Designing a minibinder for a Wolfebacteria NYN domain-containing protein

Target, from Candidatus Wolfebacteria: MPKKNRQMVVLIDYENISRQAIMEGKILDFKKFRDELLEIGNIDFAFVFIYPDMFYGLPEITDLGFEIIACPKRTVETYKIEDTVDIHIIRIGLKLLRYKEITDIVIVSNDRHMAEIIKEAKNHGKTVHLFGTKSVSSSLKKILESSDLKEIPLKEN

Starting binder, 64 residues: MIKILSNSKNNKIELIKLELMIEDYKELLKEASDPDSDTDDETIQYIKAKLELAEKEYKKLKKQ

Backbone model:
Amino acid sequence: MPKKNRQMVVLIDYENISRQAIMEGKILDFKKFRDELLEIGNIDFAFVFIYPDMFYGLPEITDLGFEIIACPKRTVETYKIEDTVDIHIIRIGLKLLRYKEITDIVIVSNDRHMAEIIKEAKNHGKTVHLFGTKSVSSSLKKILESSDLKEIPLKEN
Amino acid sequence: MIKILSNSKNNKIELIKLELMIEDYKELLKEASDPDSDTDDETIQYIKAKLELAEKEYKKLKKQ
């Protein structure tokens, strides 16, 4: 059966999803996730935003074709570490809207701040797919149709 | 990279990917190089290498 002519870009907030999955003793099942996306359409490219030291890479993830983007954590003296991943995902997600070649944006995060991408993508006529865990923000549930919100595949750690 | 999926879209998709990577790696390098950052030298060099590679690939594809 021919796939719909969907051109998807995937943005994965790995730390956010891993934090929630670890509470259940699980990790993201990248192979199953990739396979589920391929049933929807073409995966043009996929970014995984990670805070860990990127010098050792994550061979399984890169072997499946995901591109790892290393986001430094900012430590301010006497302050807690600033999280930068959501800023980079939002910036890239908004930039994707200028490209007619991309029809779908796939976001993997529970974080309410992803609402900005979702709203702007709809305004630009792009389809948004949100994958999260049971901890997905209620703010995101309010702005998404149930068919646009899916549970990210997890596997035992 | 998901190569077995992407050859179908020729250079245009790859140029989009590289453009986004270059723009973001430039910001990441600024953030990692900030004196207030706790980013170790190995991570800074990784970001620099990725940026240089992406810029090289971008120029190569633009010439086609």
């Amino acid at each position: 059966m021919p796939k719909k002519n969907r051109q998807m870009v995937v943005l994965i907030d790995y730390e956010n999803i891993s934090r929630q999955a670890i509470m259940e003793g699980k990790i993201l099942d990248f192979k199953k996730f990739r396979d589920e996306l391929l049933e929807i359409g073409n995966i043009d490219f996929a970014f995984v935003f990670i805070y860990p030291d990127m010098f050792y890479g994550l061979p399984e993830i890169t072997d499946l074709g995901f591109e790892i983007i290393a986001c430094p954590k900012r430590t301010v003296e006497t302050y807690k570490i600033e999280d930068t991943v959501d800023i980079h995902i939002i910036r890239i997600g908004l930039k994707l809207l200028r490209y007619k070649e991309i029809t779908d944006i796939v976001i993997v995060s529970n974080d309410r701040h992803m609402a900005e991408i979702i709203k702007e993508a709809k305004n630009h006529g792009k389809t948004v797919h949100l994958f999260g865990t049971k901890s997905v923000s209620s703010s995101l549930k309010k702005i998404l149709e149930s068919s646009d919100l899916k549970e990210i595949p997890l596997k035992e750690n | 990279m998901i190569k077995i999926l992407s050859n179908s879209k020729n250079n245009k998709i790859e140029l989009i990917k590289l453009e986004l990577m270059i723009e973001d790696y430039k910001e990441l390098l600024k953030e990692a190089s900030d004196p207030d950052s706790d980013t170790d030298d190995e991570t800074i060099q990784y970001i620099k290498a990725k940026l240089e590679l992406a810029e090289k690939e971008y120029k190569k594809l633009k010439k086609q």

The site centres on the target's hydrophobic strand residues Phe45, Phe47 and Ile69, beside Glu67, the loop residue Pro72 and a helix carrying His88, Ile92 and Lys95. The binder meets it mainly through its first helix. All structures and binding effects here, however plausible, are computed rather than measured.

Each trial is compared with the parent sequence, the best design so far, and replacements carry forward only where stated.

Trial 1. Binder Ile16 rests against target Phe45, Tyr99 and Glu101, while Asp24 hydrogen-bonds to target His88 and touches Ile92. What do Ile16 to Leu and Asp24 to Glu do?

Prediction: Computed binding goes down sharply. Leu16 keeps only Tyr99, and Glu24 trades His88 for salt bridges to target Arg91 and Lys95. The new charge pairs probably cannot repay the lost contacts, though either replacement could be responsible.

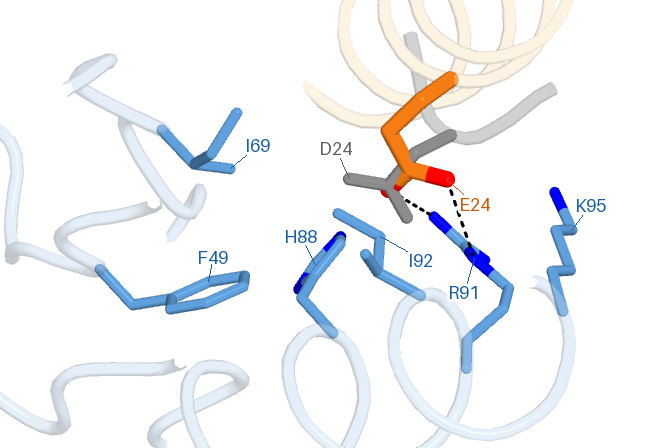
Asp24 to Glu near target His88, Arg91 and Lys95, with the old side chain gray, the new one orange and target residues blue. Each close-up shows one of several predicted models, with close polar atoms joined by dashes; the text follows the consensus of the predictions, so the two can differ.

Trial 2. Binder Asp34, in a loop, and Glu42, in the second helix, have no steady target partners. What follows from Asp34 to Asn with Glu42 to Ser?

Prediction: Predicted binding is essentially unchanged. Neither new residue engages the target, suggesting that these charges matter little.

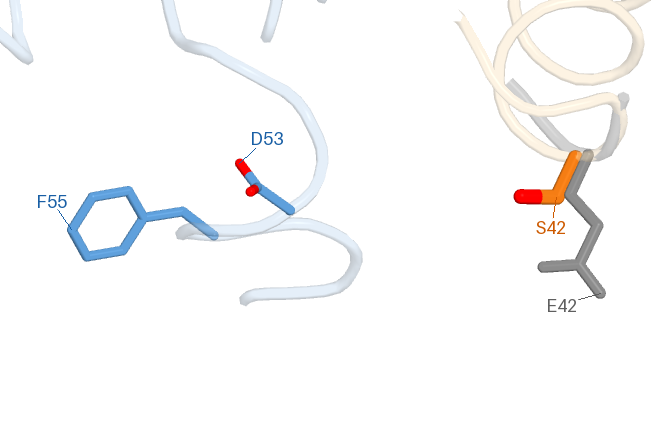
Glu42 to Ser, with target Asp53 and Phe55.

Trial 3. The binder's loop residue Thr39 lies against target Pro72. Does Thr39 to Val make a difference?

Prediction: The predicted effect is neutral. Valine, similar in shape, keeps the Pro72 contact, so the hydroxyl seems dispensable.

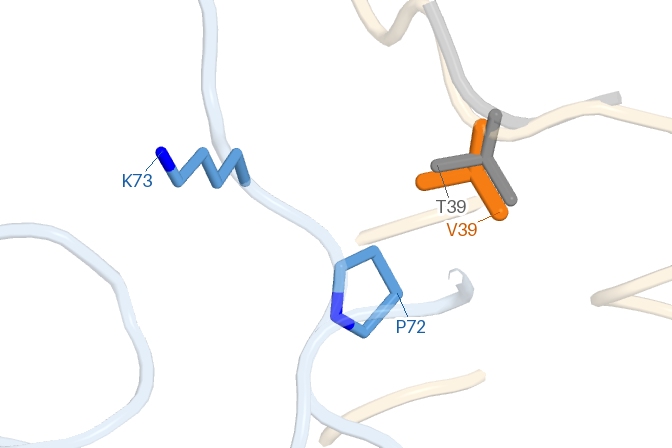
Thr39 to Val, with target Pro72 and Lys73.

Trial 4. Leu5, in the binder's opening loop, touches target Ile43, and Glu27, in its first helix, touches target His88. How do Leu5 to Ile and Glu27 to Asp fare?

Prediction: Computed binding stays about level. Ile5 adds target Arg34 and Gly65, while Asp27 exchanges His88 for a salt bridge to target Arg91. These changes may be minor or may cancel.

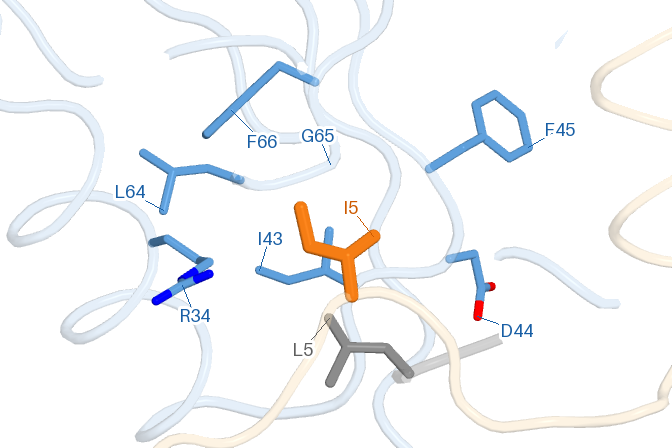
Leu5 to Ile, with target Arg34, Ile43 and Gly65.

Trial 5. Binder Glu19 hydrogen-bonds to target Tyr99. What happens when Glu19 to Lys reverses its charge?

Prediction: Predicted binding is about the same. Lys19 loses the bond and sits near the like-charged target Arg98. New contacts elsewhere, including binder Ile13 with target Glu101, may compensate.

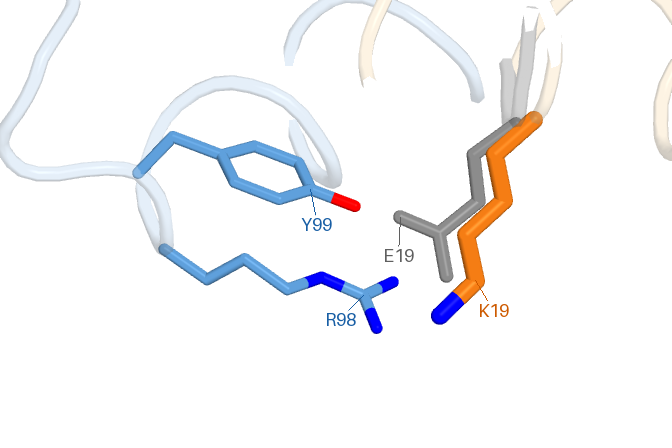
Glu19 to Lys, with target Arg98 and Tyr99.

Trial 6. Binder Lys12 forms a salt bridge with target Glu101, whereas binder Glu42 has no steady partner. What comes of Lys12 to Tyr with Glu42 to Leu?

Prediction: The predicted effect is strongly negative. The binder cannot be placed reliably, so its new contacts are unknown. Losing the salt bridge may contribute, but the two replacements cannot be separated.

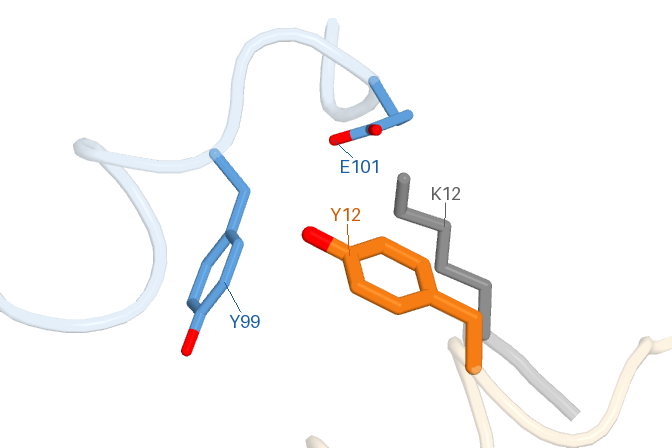
Lys12 to Tyr, with target Tyr99 and Glu101.

Trial 7. Ile2, near the binder's tip, only grazes target Arg34 and Leu64. What does Ile2 to Leu do?

Prediction: Computed binding holds steady. Leu2 makes no lasting contact, and there is probably little to lose here.

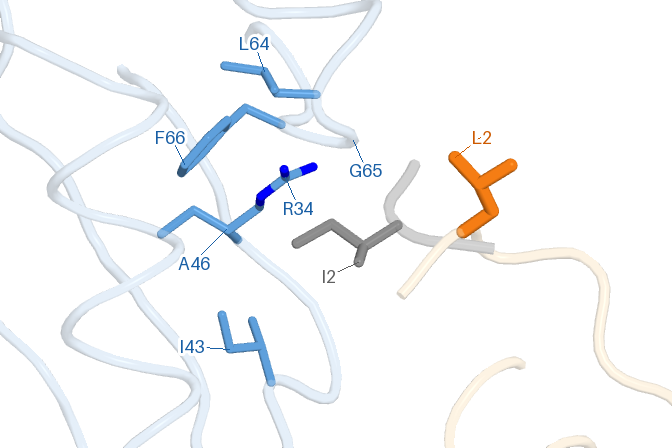
Ile2 to Leu, with target Arg34 and Leu64.

Trial 8. In the binder's first helix, Asp24 hydrogen-bonds to target His88, and Leu28 nestles against target Cys71, Pro72 and His88. What is the effect of Asp24 to Leu with Leu28 to Glu?

Prediction: Predicted binding is greatly reduced, and no dependable arrangement of the complex emerges. A plausible cause is the cost of stripping water from a charged glutamate in Leu28's largely nonpolar niche.

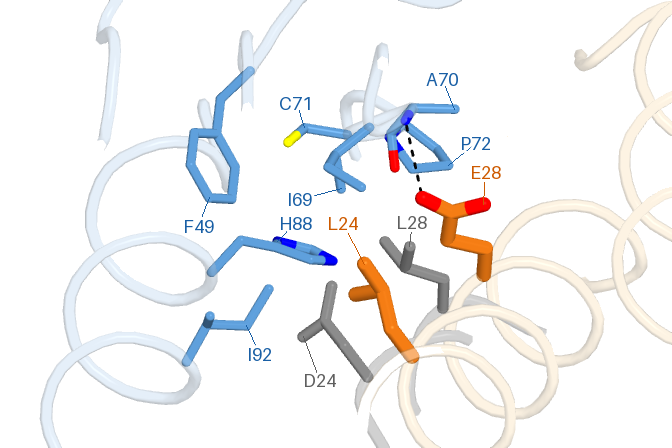
Asp24 to Leu and Leu28 to Glu, with target Ile69, Cys71, Pro72 and His88.

Trial 9. Binder Lys17 lies across target Phe45 and Phe47 and pairs with Glu67. Tyr46, in the binder's second helix, meets target Phe55 and Ala70. How do Lys17 to Glu and Tyr46 to Ile fare?

Prediction: Predicted binding is far weaker, with no trustworthy placement. Glu17 may repel target Glu67, and isoleucine may not cover the surface that the aromatic ring does.

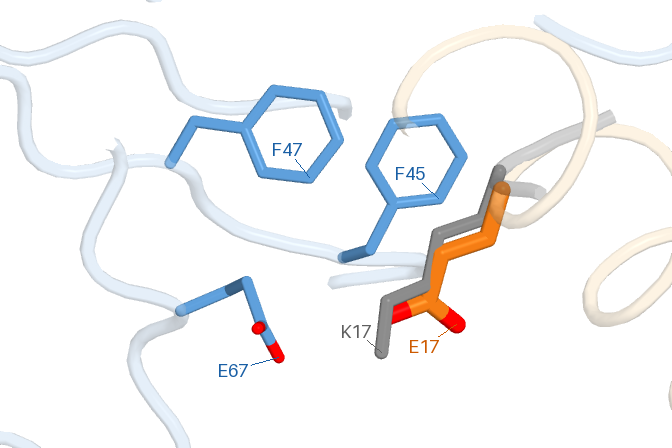
Lys17 to Glu, overlaid on the parent's pose, with target Phe45, Phe47 and Glu67.

Trial 10. Neither binder Met1 nor Thr43, in the second helix, contacts the target consistently. What about Met1 to Asn with Thr43 to Val?

Prediction: Predicted binding is effectively unchanged. Asn1 brushes target Arg34 and Gly65, and Val43 meets target Pro52, contacts that are probably too peripheral to matter.

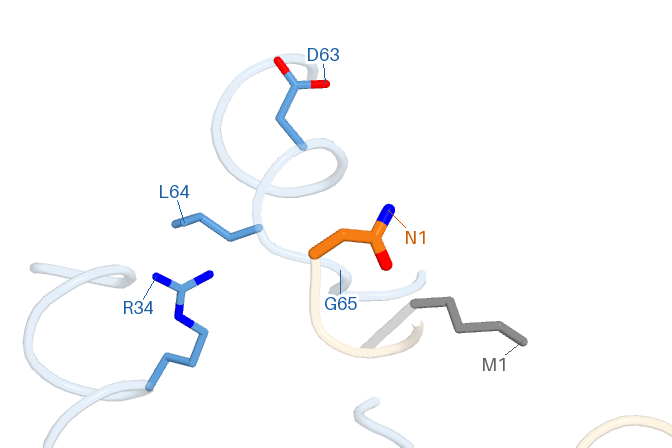
Met1 to Asn, with the parent overlaid on the variant's pose, near target Arg34 and Gly65.

Trial 11. Tyr25, in the binder's first helix, hydrogen-bonds to the backbone of target Ile68 and leans on Ile69. What does Tyr25 to His do?

Prediction: Predicted binding is improved, and His25 enters the parent sequence. It keeps Ile69 but loses the hydrogen bond, while binder Leu28 loses target Pro72. The contacts do not explain the gain, though a smaller ring may be easier to accommodate.

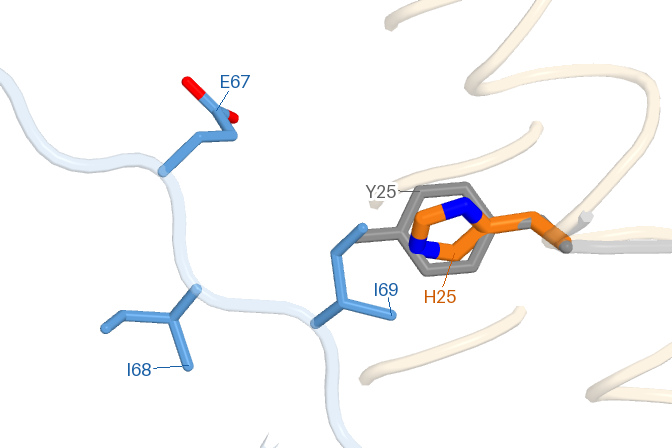
Tyr25 to His, with target Glu67, Ile68 and Ile69.

Trial 12. Binder Asp24 still bonds to target His88 and touches Ile92, while Ala49, in the binder's second helix, has no steady partner. What follows from Asp24 to Leu with Ala49 to Thr?

Prediction: Computed binding goes up, and both replacements join the parent sequence. The binder shifts, setting Leu24 against target Phe49, Ile69 and His88. Binder Leu20, Met21 and Leu28 gain target Ile92, Ile69 and Pro72 respectively, while binder His25 leaves Ile69.

Leucine probably suits this hydrophobic patch better than a carboxylate, which prefers water. Binder Thr49 makes no steady contact, but its contribution cannot be excluded. The result also points toward Glu28 as the difficulty in trial 8, although the parent differs.

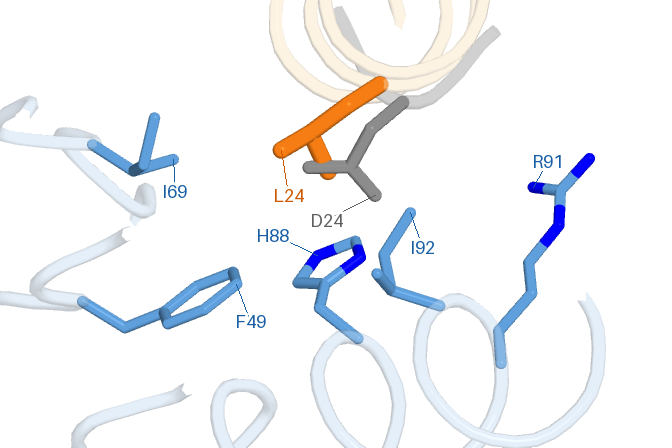
Asp24 to Leu, with target Phe49, Ile69 and His88.

Trial 13. Binder Lys12 touches target Glu101, and Leu28 sits among target Cys71, Pro72 and His88. How do Lys12 to Ala and Leu28 to Gln fare?

Prediction: Predicted binding is much weaker. Ala12 has no steady contact, and Gln28 trades leucine's packing for a hydrogen bond to the backbone of target Ala70. That bond may be a poor substitute for nonpolar contact, although shortening Lys12 could also matter.

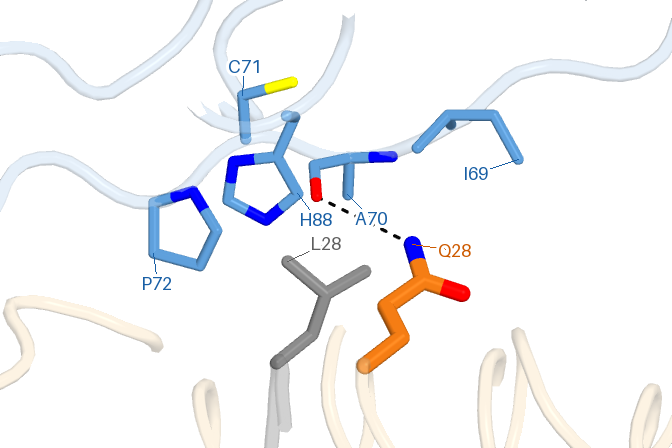
Leu28 to Gln, with target Ala70, Cys71, Pro72 and His88.

Trial 14. Binder Leu20 lies between target Phe45 and the target helix residues Ile92, Lys95 and Leu96. What is the effect of Leu20 to Arg?

Prediction: Computed binding goes down steeply. Arg20 keeps Phe45 but leaves the helix for target Tyr99 and a salt bridge with Glu101. The binder shifts, and its Ile16 loses Phe45. This lone replacement suggests that the hydrophobic recess accommodates a long, charged side chain poorly.

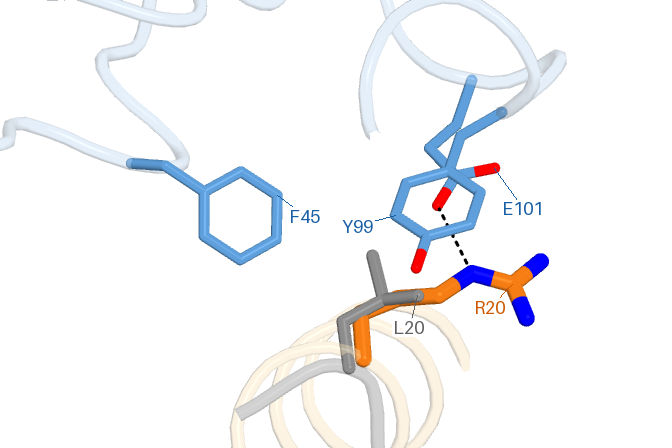
Leu20 to Arg, with the parent overlaid on the variant's pose, near target Phe45, Tyr99 and Glu101.

Trial 15. Ile47, in the binder's second helix, touches target Pro72. Does Ile47 to Met make a difference?

Prediction: The predicted effect is roughly neutral. Met47 keeps Pro72 and also reaches target Cys71, while other contacts come and go. Either nonpolar side chain seems adequate.

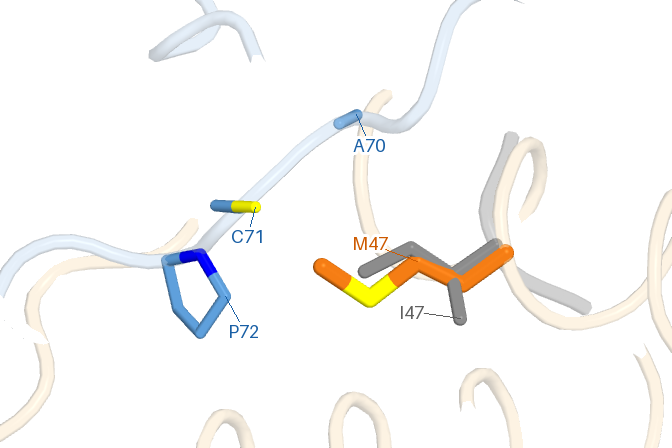
Ile47 to Met, with target Cys71 and Pro72.

Trial 16. Binder Met21 rests on target Phe47 and Ile69. Binder Tyr46 meets target Phe55 and Ala70 and hydrogen-bonds to the Ile68 backbone. What do Met21 to Arg and Tyr46 to Trp do?

Prediction: Predicted binding is greatly reduced. Arg21 swaps its packing for a salt bridge to target Glu67, and Trp46 touches Phe55 and Ile68 without the hydrogen bond. Lost hydrophobic contact, the missing hydroxyl or both could account for this.

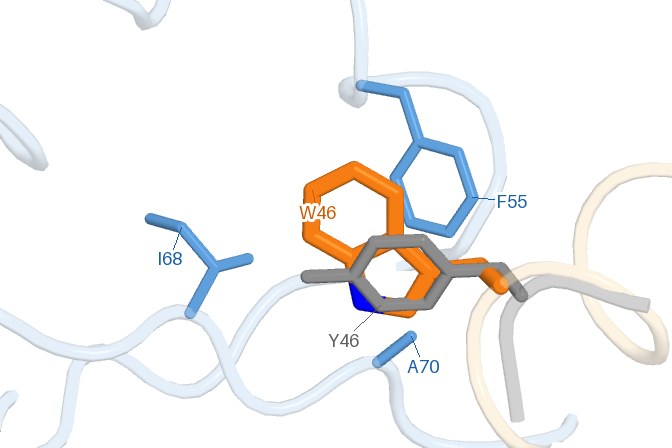
Tyr46 to Trp, with target Phe55, Ile68 and Ala70.

The best design comes from trial 12 and carries Asp24 to Leu, Tyr25 to His and Ala49 to Thr. Its predicted binding is far stronger than the starting binder's, and its interface is modelled with confidence.

Final binder: MIKILSNSKNNKIELIKLELMIELHKELLKEASDPDSDTDDETIQYIKTKLELAEKEYKKLKKQ

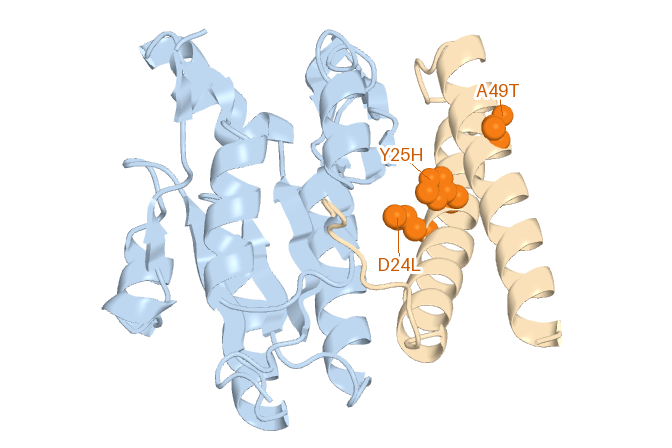
The final complex, with the target pale blue, the binder pale orange and the side chains that differ from the start as orange spheres.

Against this target, the predictions favor a continuous nonpolar face on the binder's first helix. Ile13, Ile16, Leu20, Met21, Leu24 and Leu28 together cover target Phe45, Phe47, Phe49, Ile69, Pro72 and His88. Beside that face, they favor histidine over tyrosine at binder position 25. They also support keeping binder Lys12 near target Glu101, Lys17 paired with target Glu67, and Tyr46 against target Phe55, though that evidence comes from paired replacements.

The binder's tip and the loop positions tried tolerate change with little predicted benefit. What the predictions argue against is putting charged or polar side chains at binder positions 20, 21 and 28, most clearly at 20. Every such variant has much weaker computed binding, even when it gains a salt bridge or hydrogen bond.